# Editing an antibody Fv against a DUF4258 domain protein

The starting design is an antibody Fv modelled against a DUF4258 domain-containing protein from Planctomycetota.

Target sequence: MQLFQKLKTLVFEERYVIGQHASERLEERGMMEWQAVVGLANGVLLKERLDAQPNPIIEVSQILEDGTRVKAVWSYLGNSGFAKLVTVHYFDEE

Starting design: VH: QVQLVQSGAEVKKPGASVKLSCKASGFTFSDLRISWVRQAPGQGLEWMGEIRHYLRSTNYAQKFQGRVTITADTSTSTAYMELSSLRSEDTAVYYCARNGRQKLHDGDLYMRGGFDSWGQGTLVTVSS VL: DIQMTQSPSSLSASVGDKVTITCHASQGIGNLLAWYQQKPGKAPKPLIYAASYLHSGVPSRFSGGGSGADYTLTISSLQPEDFATYYCQQYFSKPRTFGQGTKVEIK

In silico complex, binder last:
């Protein structure tokens, strides 16, 4: 199973965490973590980095509830078997 | 501070239905992840099911599958639980409870948790 | 379904006593375990999440421990307001299941 599909399954099963940095990034715009969760289901995979340290990651283009485009970085935490939202980058910031 | 305020006590006859409400305040509609838990007189706690609004998902304990329906209205921040085909053994206090979020040592927000907020409970009495 | 078994079902204790309640799950639950306190006529009050983390406002005399399938709730020095029924609950899988409860009574 591709890492992208694995992470989507974990997030749907509530086997995920929202990283503190990601939470802060979302809060800056008045966004809630569930928007990133919903956005992952309909997201467009940009990149898989299976060799990333400390954990493999994906980069996904997602749309938040208000239509804002973000690049979300999700990781697979090998020690727990959970997905983690590591951070979000707003495309309108670049 | 989260508050869950439930509708008032109900008295029903066997075969009827009951629909209870649970109004949430102190958090956004995106956190409306509500479970319903009942407690028969002198008994322990029994999970009935949940709604996860943001995933448009419900889950019911097998015992209640086909009799229970859990819904939510985000415009009023209210969850509902309807239990049909009532029997005398459905006499219980019914609680709504929020599925909590947990902050770990490293500041990460863990989305799976126990119930961190409970409504005051609604007594449903089923008698002929 | 994961069965949760508490021990003891009830106990009598005096103010100042150390009280330990155990909770056994029918399989490993990865520390995804909560403890609640319930007084007659009241909703359960959350005490502990993730097996060992205290909820905000819970006195430090409460502590949780264990791992795998076996967990404990400890009250280091029992206070008058601690006489209640205590429940464990797993949130590892659905359905969510509770222990049968442990009633802590005044000796």
């Amino acid at each position: 199973m591709q890492l992208f599909q694995k992470l989507k399954t974990l997030v749907f099963e509530e086997r995920y965490v929202i990283g503190q940095h990601a939470s802060e990034r979302l809060e800056e715009r008045g966004m809630m973590e569930w928007q990133a969760v919903v956005g992952l289901a309909n997201g467009v995979l940009l990149k898989e980095r299976l060799d990333a340290q400390p954990n493999p990651i994906i980069e996904v283009s997602q749309i938040l509830e208000d239509g804002t485009r973000v690049k979300a970085v999700w990781s697979y935490l090998g020690n727990s078997g959970f997905a983690k939202l590591v951070t979000v980058h707003y495309f309108d910031e670049e | 501070q989260v508050q869950l305020v439930q509708s008032g006590a109900e008295v029903k006859k066997p075969g009827a239905s009951v629909k209870l409400s649970c109004k949430a305040s102190g958090f956004t509609f995106s956190d409306l992840r509500i479970s319903w838990v009942r407690q028969a007189p002198g008994q322990g706690l029994e999970w009935m099911g949940e709604i996860r609004h943001y995933l448009r998902s419900t889950n019911y304990a097998q015992k209640f599958q086909g009799r229970v329906t859990i819904t939510a209205d985000t415009s009023t921040s209210t969850a509902y639980m309807e239990l049909s085909s009532l029997r005398s053994e459905d006499t219980a206090v019914y609680y709504c409870a929020r599925n909590g979020r947990q902050k770990l040592h490293d500041g990460d927000l863990y989305m799976r948790g126990g119930f961190d907020s409970w409504g005051q409970g609604t007594l449903v009495t089923v008698s002929s | 379904d994961i069965q949760m078994t508490q021990s003891p079902s009830s106990l009598s204790a005096s103010v100042g006593d150390k009280v330990t309640i155990t909770c056994h799950a029918s399989q490993g639950i990865g520390n995804l375990l909560a403890w609640y306190q319930q007084k007659p006529g009241k909703a359960p009050k959350p005490l502990i999440y993730a097996a060992s983390y205290l909820h905000s406002g819970v006195p430090s005399r409460f502590s949780g421990g264990g791992s795998g399938a076996d967990y404990t709730l400890t009250i280091s020095s029992l206070q008058p307001e601690d006489f209640a029924t205590y429940y464990c609950q797993q949130y590892f899988s659905k359905p969510r299941t509770f222990g049968q409860g442990t009633k802590v009574e005044i000796k």

Residues are numbered sequentially along each chain, not by an antibody scheme. Heavy R33 in CDR-H1 and heavy R52 in CDR-H2 form salt bridges with target E14, a loop residue that also has the like-charged heavy E50 nearby. Heavy R52 additionally hydrogen-bonds to the backbone of target F12. Heavy S30 rests against target M32, heavy Y54 lies on target W34, and heavy R101 in CDR-H3 pairs with target E33.

All structures and outcomes here come from computation, not from experiment. Each mutant is compared with the parent, meaning the best design up to that point.

## 1. Heavy Y110K

Heavy Y110K, in CDR-H3, scores below the parent. The tyrosine only grazes target Y16 and V17, while the lysine mutant cannot be placed on the target with confidence, so it offers no contacts to interpret. A flexible, charged side chain may be a poor substitute for a ring beside these largely nonpolar strand residues. The tyrosine stays.

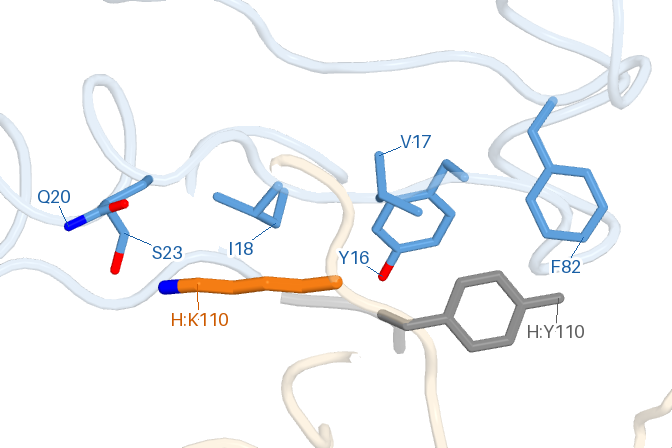
Heavy Y110K, laid onto the parent's pose, with the old side chain in gray, the new one in orange and target residues including Y16, V17 and F82 in blue. Throughout, dashed lines are the polar contacts of just the one model drawn; the text counts only contacts that most of the models share.

## 2. Heavy M111I

Heavy M111I, also in CDR-H3, is predicted to be beneficial. Methionine makes only marginal contact with target Y16, whereas isoleucine settles against both target E14 and Y16. Isoleucine branches at its beta carbon and has fewer conformations available, which may help it present a firm surface. Heavy S30 loses its packing against target M32, apparently an affordable loss. This mutant becomes the parent.

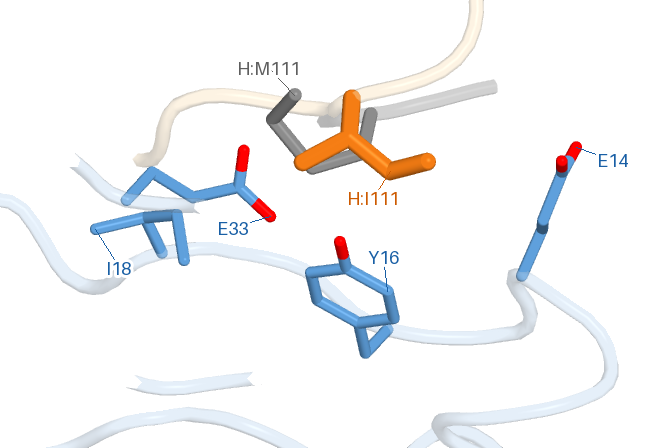
Heavy M111I with target E14, Y16, I18 and E33.

## 3. Heavy L109Y

The CDR-H3 edit heavy L109Y is predicted to be deleterious. In the parent, the leucine's backbone hydrogen-bonds to the backbone of target I18, on a strand. The tyrosine lies against target V17 instead, and that bond is gone. A side-chain edit can break a main-chain bond by moving the loop, and the bulkier ring plausibly does so here. The edit is dropped.

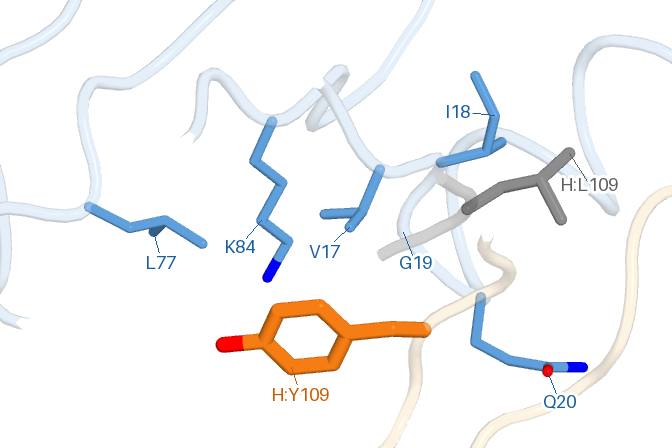
Heavy L109Y, with the parent laid onto the mutant's pose, near target V17, I18, Q20 and K84.

## 4. Heavy R112H

With heavy R112H, in CDR-H3, the design scores far above the parent. The arginine merely brushes target E13 and E14, and the histidine has no persistent contact with the target, so local contacts do not explain the gain.

The new interactions appear elsewhere. Heavy N99 gains a hydrogen bond to target E14, heavy Y54 now reaches target V37, and heavy L55 exchanges target V37 for F12. One reading is that replacing a long, charged side chain with a compact, mostly neutral one lets the heavy loops seat better. The parent now carries heavy M111I + R112H.

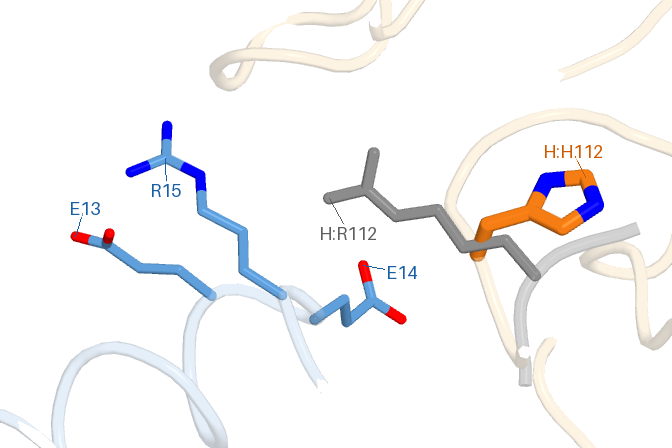
Heavy R112H with target E13, E14 and R15.

## 5. Heavy L55W

Heavy L55W, in CDR-H2, is predicted to be neutral. Leucine sits against target F12 and V38, a hydrophobic patch on the helices. Tryptophan keeps both partners and extends to target V11 and V37, but heavy Y54 loses its own contact with that V37. The larger ring may mostly take over surface that its neighbour already covers. Leucine is retained.

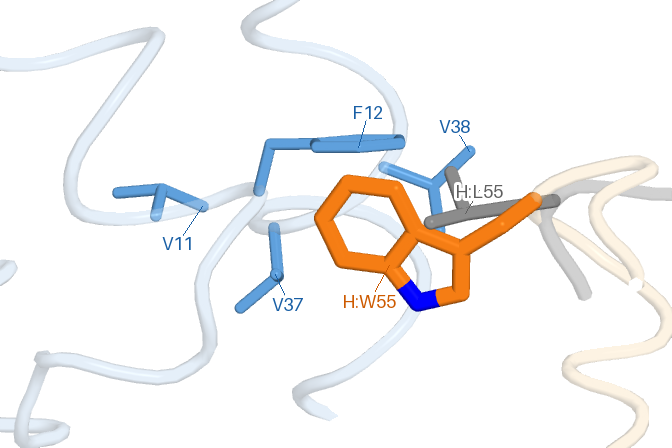
Heavy L55W with target V11, F12, V37 and V38.

## 6. Heavy S30L

Heavy S30L, in CDR-H1, scores about level with the parent. Serine by now only skims target M32 and W34, and leucine does the same. A hydrophobic side chain generally helps when it becomes buried, and this one seems too peripheral for that. The parent is unchanged.

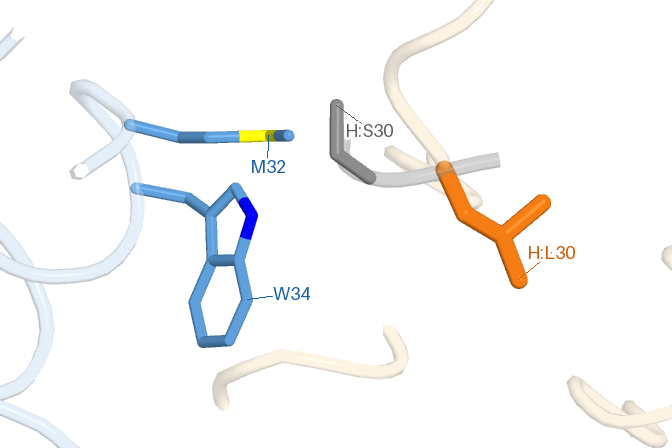
Heavy S30L with target M32 and W34.

## 7. Heavy L109Y

Heavy L109Y, now made on the parent containing heavy H112, scores far below it. Here the leucine both holds the backbone hydrogen bond with target I18 and presses against target E33. The tyrosine mutant yields no reliable placement, so its contacts are unknown. Together with mutant 3, this suggests that the position accommodates leucine more readily than a long, rigid ring. The edit is not kept.

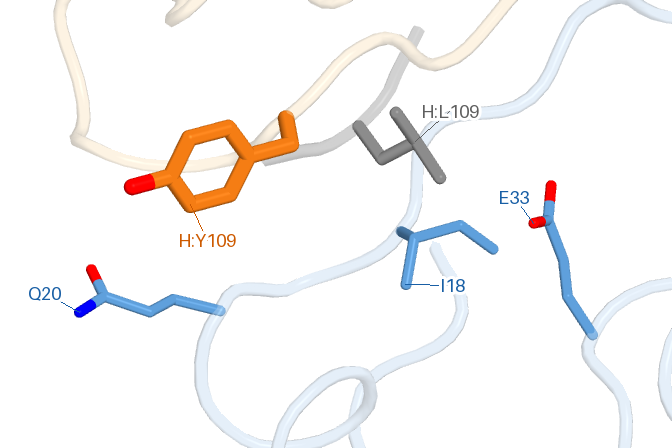
Heavy L109Y with target I18, Q20 and E33.

## 8. Heavy I111L

Heavy I111L is predicted to be deleterious. In the current parent the isoleucine lies against target E33, a different partner from those it has in mutant 2. Leucine contacts target Y16 instead, and heavy Y54 comes away from target V37. Since the two side chains are isomers of similar hydrophobicity, the difference probably lies in shape, particularly where they branch. Isoleucine stays.

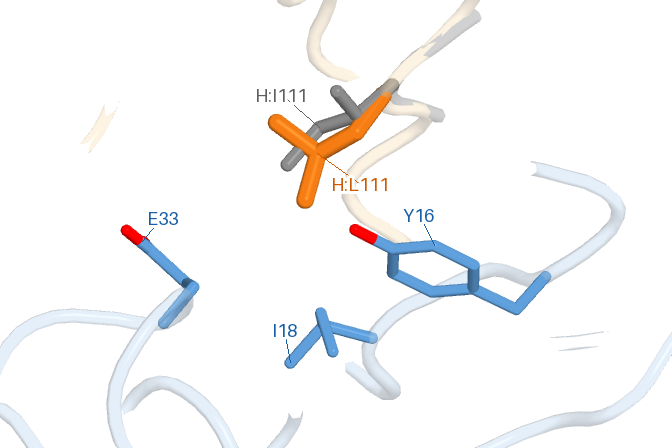
Heavy I111L with target Y16, I18 and E33.

## 9. Heavy L104N

The mutant with heavy L104N, in CDR-H3, scores below the parent and is set aside. Leucine has a glancing contact with target V17, and asparagine has no consistent partner on the target. So small a difference hardly explains the result. The leucine may shelter the edge of the interface or support the loop's shape in a way that a polar amide cannot.

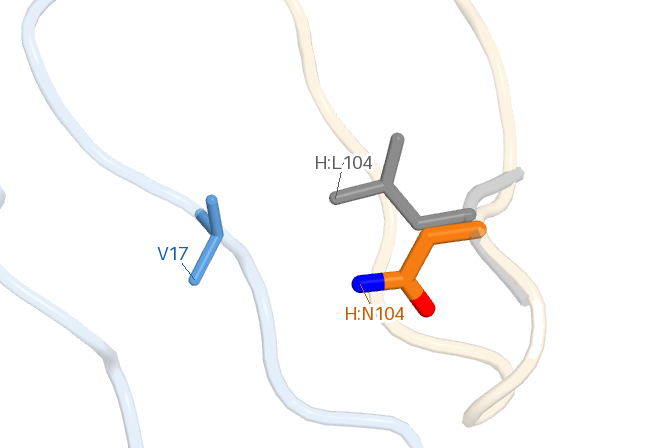
Heavy L104N with target V17.

## 10. Light F92D

Light F92D, in CDR-L3, is predicted to be neutral. Both residues hydrogen-bond through their backbone to target R15. Phenylalanine also lies against that arginine, whereas aspartate forms a salt bridge with it. Elsewhere, heavy R52 gains packing with target E14, and heavy L55 with target V37. Charged groups must shed some water to pair, so the bridge may be worth about as much as the ring contact it replaces. The parent keeps phenylalanine.

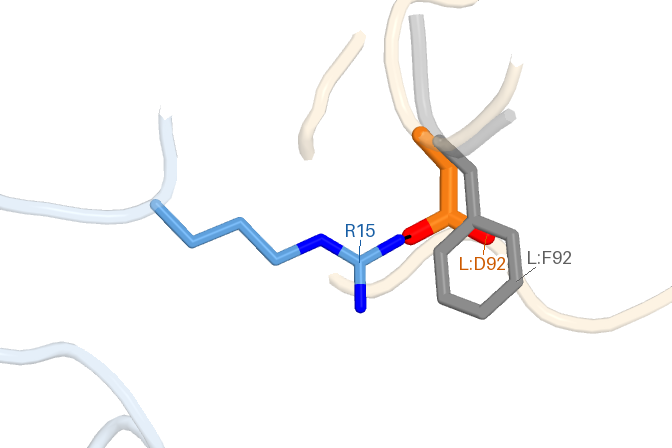
Light F92D with target R15.

## 11. Heavy D108Y

Heavy D108Y, in CDR-H3, scores below the parent. The aspartate rests on target V17, hydrogen-bonds to the backbone of target Q20 and forms a salt bridge with target K84. Tyrosine spreads over target V17, G19 and K84, but it loses the bond to Q20 and offers K84 only a hydrogen bond. Heavy Y54 also loses target V37. The added packing apparently cannot repay the loss of a well-placed carboxylate, and aspartate stays.

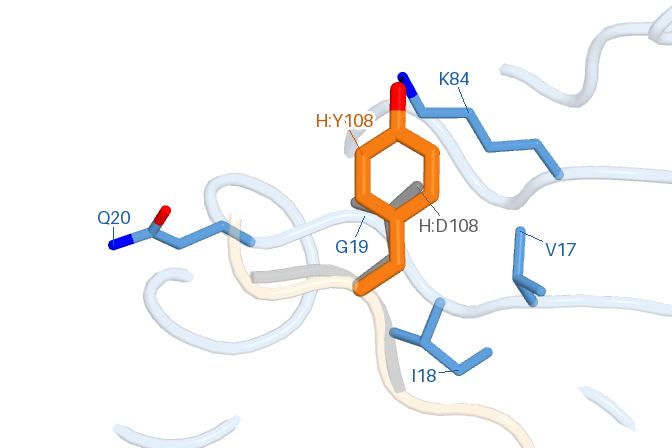
Heavy D108Y with target V17, G19, Q20 and K84.

## 12. Heavy Y110K

On the current parent, heavy Y110K is predicted to be strongly deleterious. The tyrosine now nestles against target V17 and F82. Lysine gives up both and makes a main-chain hydrogen bond with target I18, the partner of heavy L109 in the parent, which hints at a shifted loop.

Although heavy R52 gains packing with target E14, heavy D31, Y54 and L55 lose their contacts with target W34, V37 and F12, respectively. Removing the ring thus seems to disturb the fit well beyond CDR-H3. The edit is discarded.

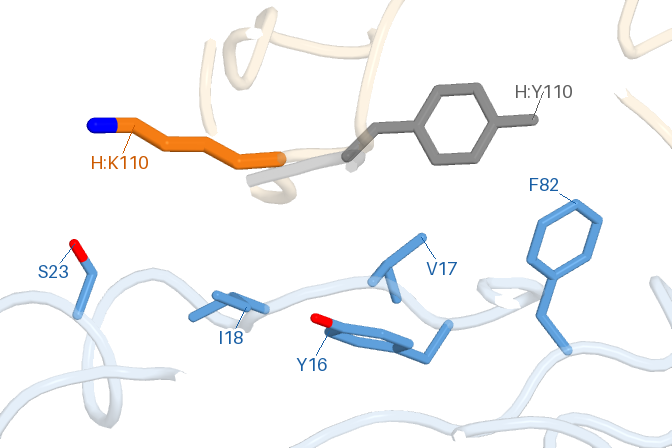
Heavy Y110K with target Y16, V17, I18 and F82.

## 13. Light K94E

Light K94E, in CDR-L3, scores far below the parent. Lysine forms a salt bridge with target E14, while glutamate finds no stable contact. Reversing the charge removes an attraction and probably adds repulsion, near a target acid that already has heavy E50 beside it. New packing between heavy R52 and target E14 does not compensate, and lysine is retained.

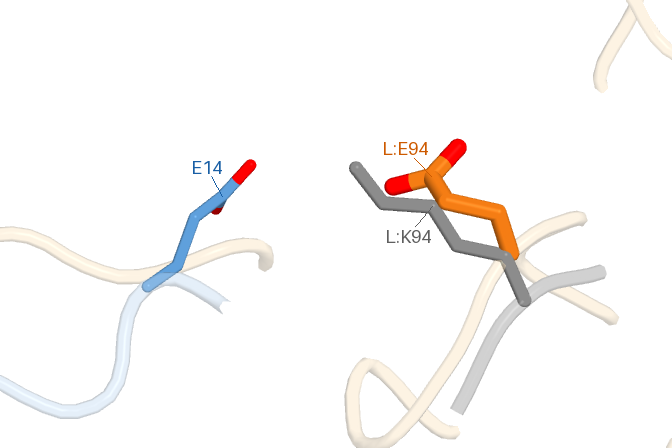
Light K94E with target E14.

## 14. Heavy Y110N

Heavy Y110N is predicted to be strongly deleterious. The short, polar asparagine scarcely reaches target V17 and F82, which the tyrosine covers. Heavy Y54 and L55 again lose target V37 and F12. Heavy D108 gains contact with target G19, and heavy D31 no longer sits near the like-charged target E33, but these changes do not rescue the mutant. Because asparagine is uncharged, the problem it shares with lysine is probably the missing ring. Tyrosine stays.

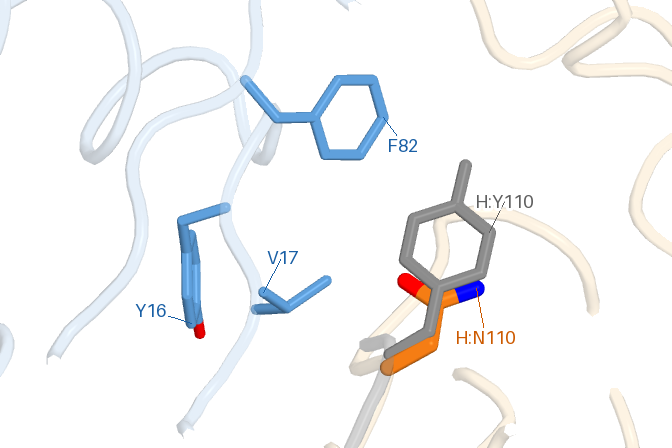
Heavy Y110N with target Y16, V17 and F82.

## 15. Heavy I111M

Heavy I111M, which restores the starting residue, scores below the parent and is not kept. Like leucine in mutant 8, methionine contacts target Y16 in place of E33, and heavy Y54 loses target V37. Isoleucine is therefore favored over methionine with either arginine or histidine at heavy position 112, consistent with a role for its beta-branched shape.

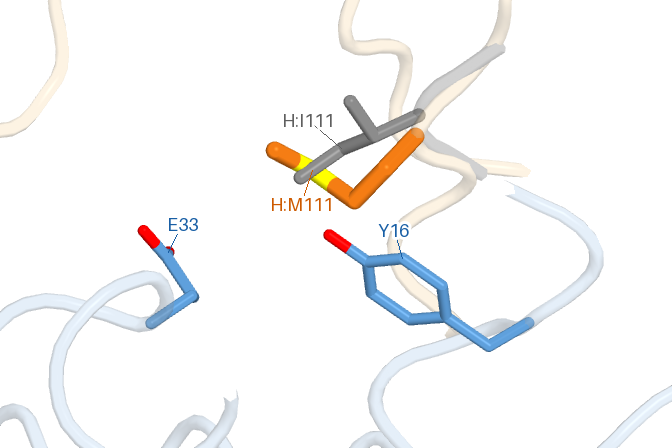
Heavy I111M with target Y16 and E33.

## The resulting design and what the target wants

The best design carries heavy M111I + R112H. It scores far above the start, and its interface is predicted with confidence.

Final design: VH: QVQLVQSGAEVKKPGASVKLSCKASGFTFSDLRISWVRQAPGQGLEWMGEIRHYLRSTNYAQKFQGRVTITADTSTSTAYMELSSLRSEDTAVYYCARNGRQKLHDGDLYIHGGFDSWGQGTLVTVSS VL: DIQMTQSPSSLSASVGDKVTITCHASQGIGNLLAWYQQKPGKAPKPLIYAASYLHSGVPSRFSGGGSGADYTLTISSLQPEDFATYYCQQYFSKPRTFGQGTKVEIK

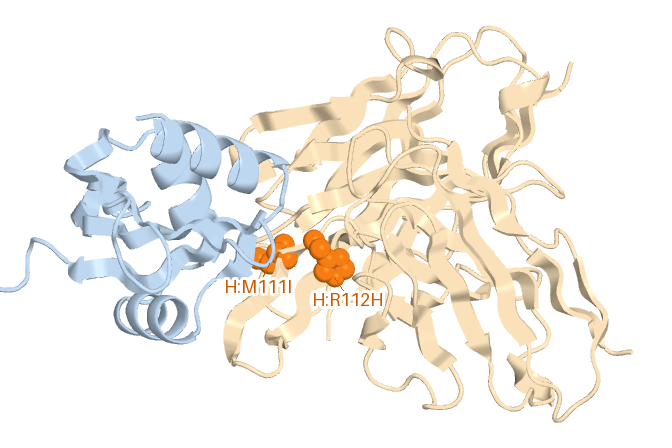
The whole final complex, with the target in pale blue, the binder in pale orange and the side chains from heavy M111I + R112H as orange spheres.

The predictions favor positive charge around target E14, supplied by heavy R33, light K94 and light R96, alongside a hydrogen bond from heavy N99. A separate salt bridge joins heavy R101 to target E33.

Along the target's strands, they favor a closely fitted CDR-H3. Heavy position 108 suits a small acid that reaches target K84 and the backbone of Q20, and heavy 109 suits a leucine whose backbone bonds to target I18. Heavy 110 does best with its aromatic ring over target V17 and F82. Isoleucine is preferred at heavy 111, and histidine over arginine at heavy 112, the latter apparently for indirect reasons.

On the helices, heavy Y54 and L55 provide hydrophobic cover for target F12, W34, V37 and V38. Extra bulk at heavy 55 or 30 brings no predicted gain, and light 92 accepts either phenylalanine or aspartate beside target R15.

The predictions weigh most heavily against an acid at light 94, lysine or asparagine at heavy 110, and tyrosine at heavy 109. They also disfavor tyrosine at heavy 108, asparagine at heavy 104, and leucine or methionine at heavy 111.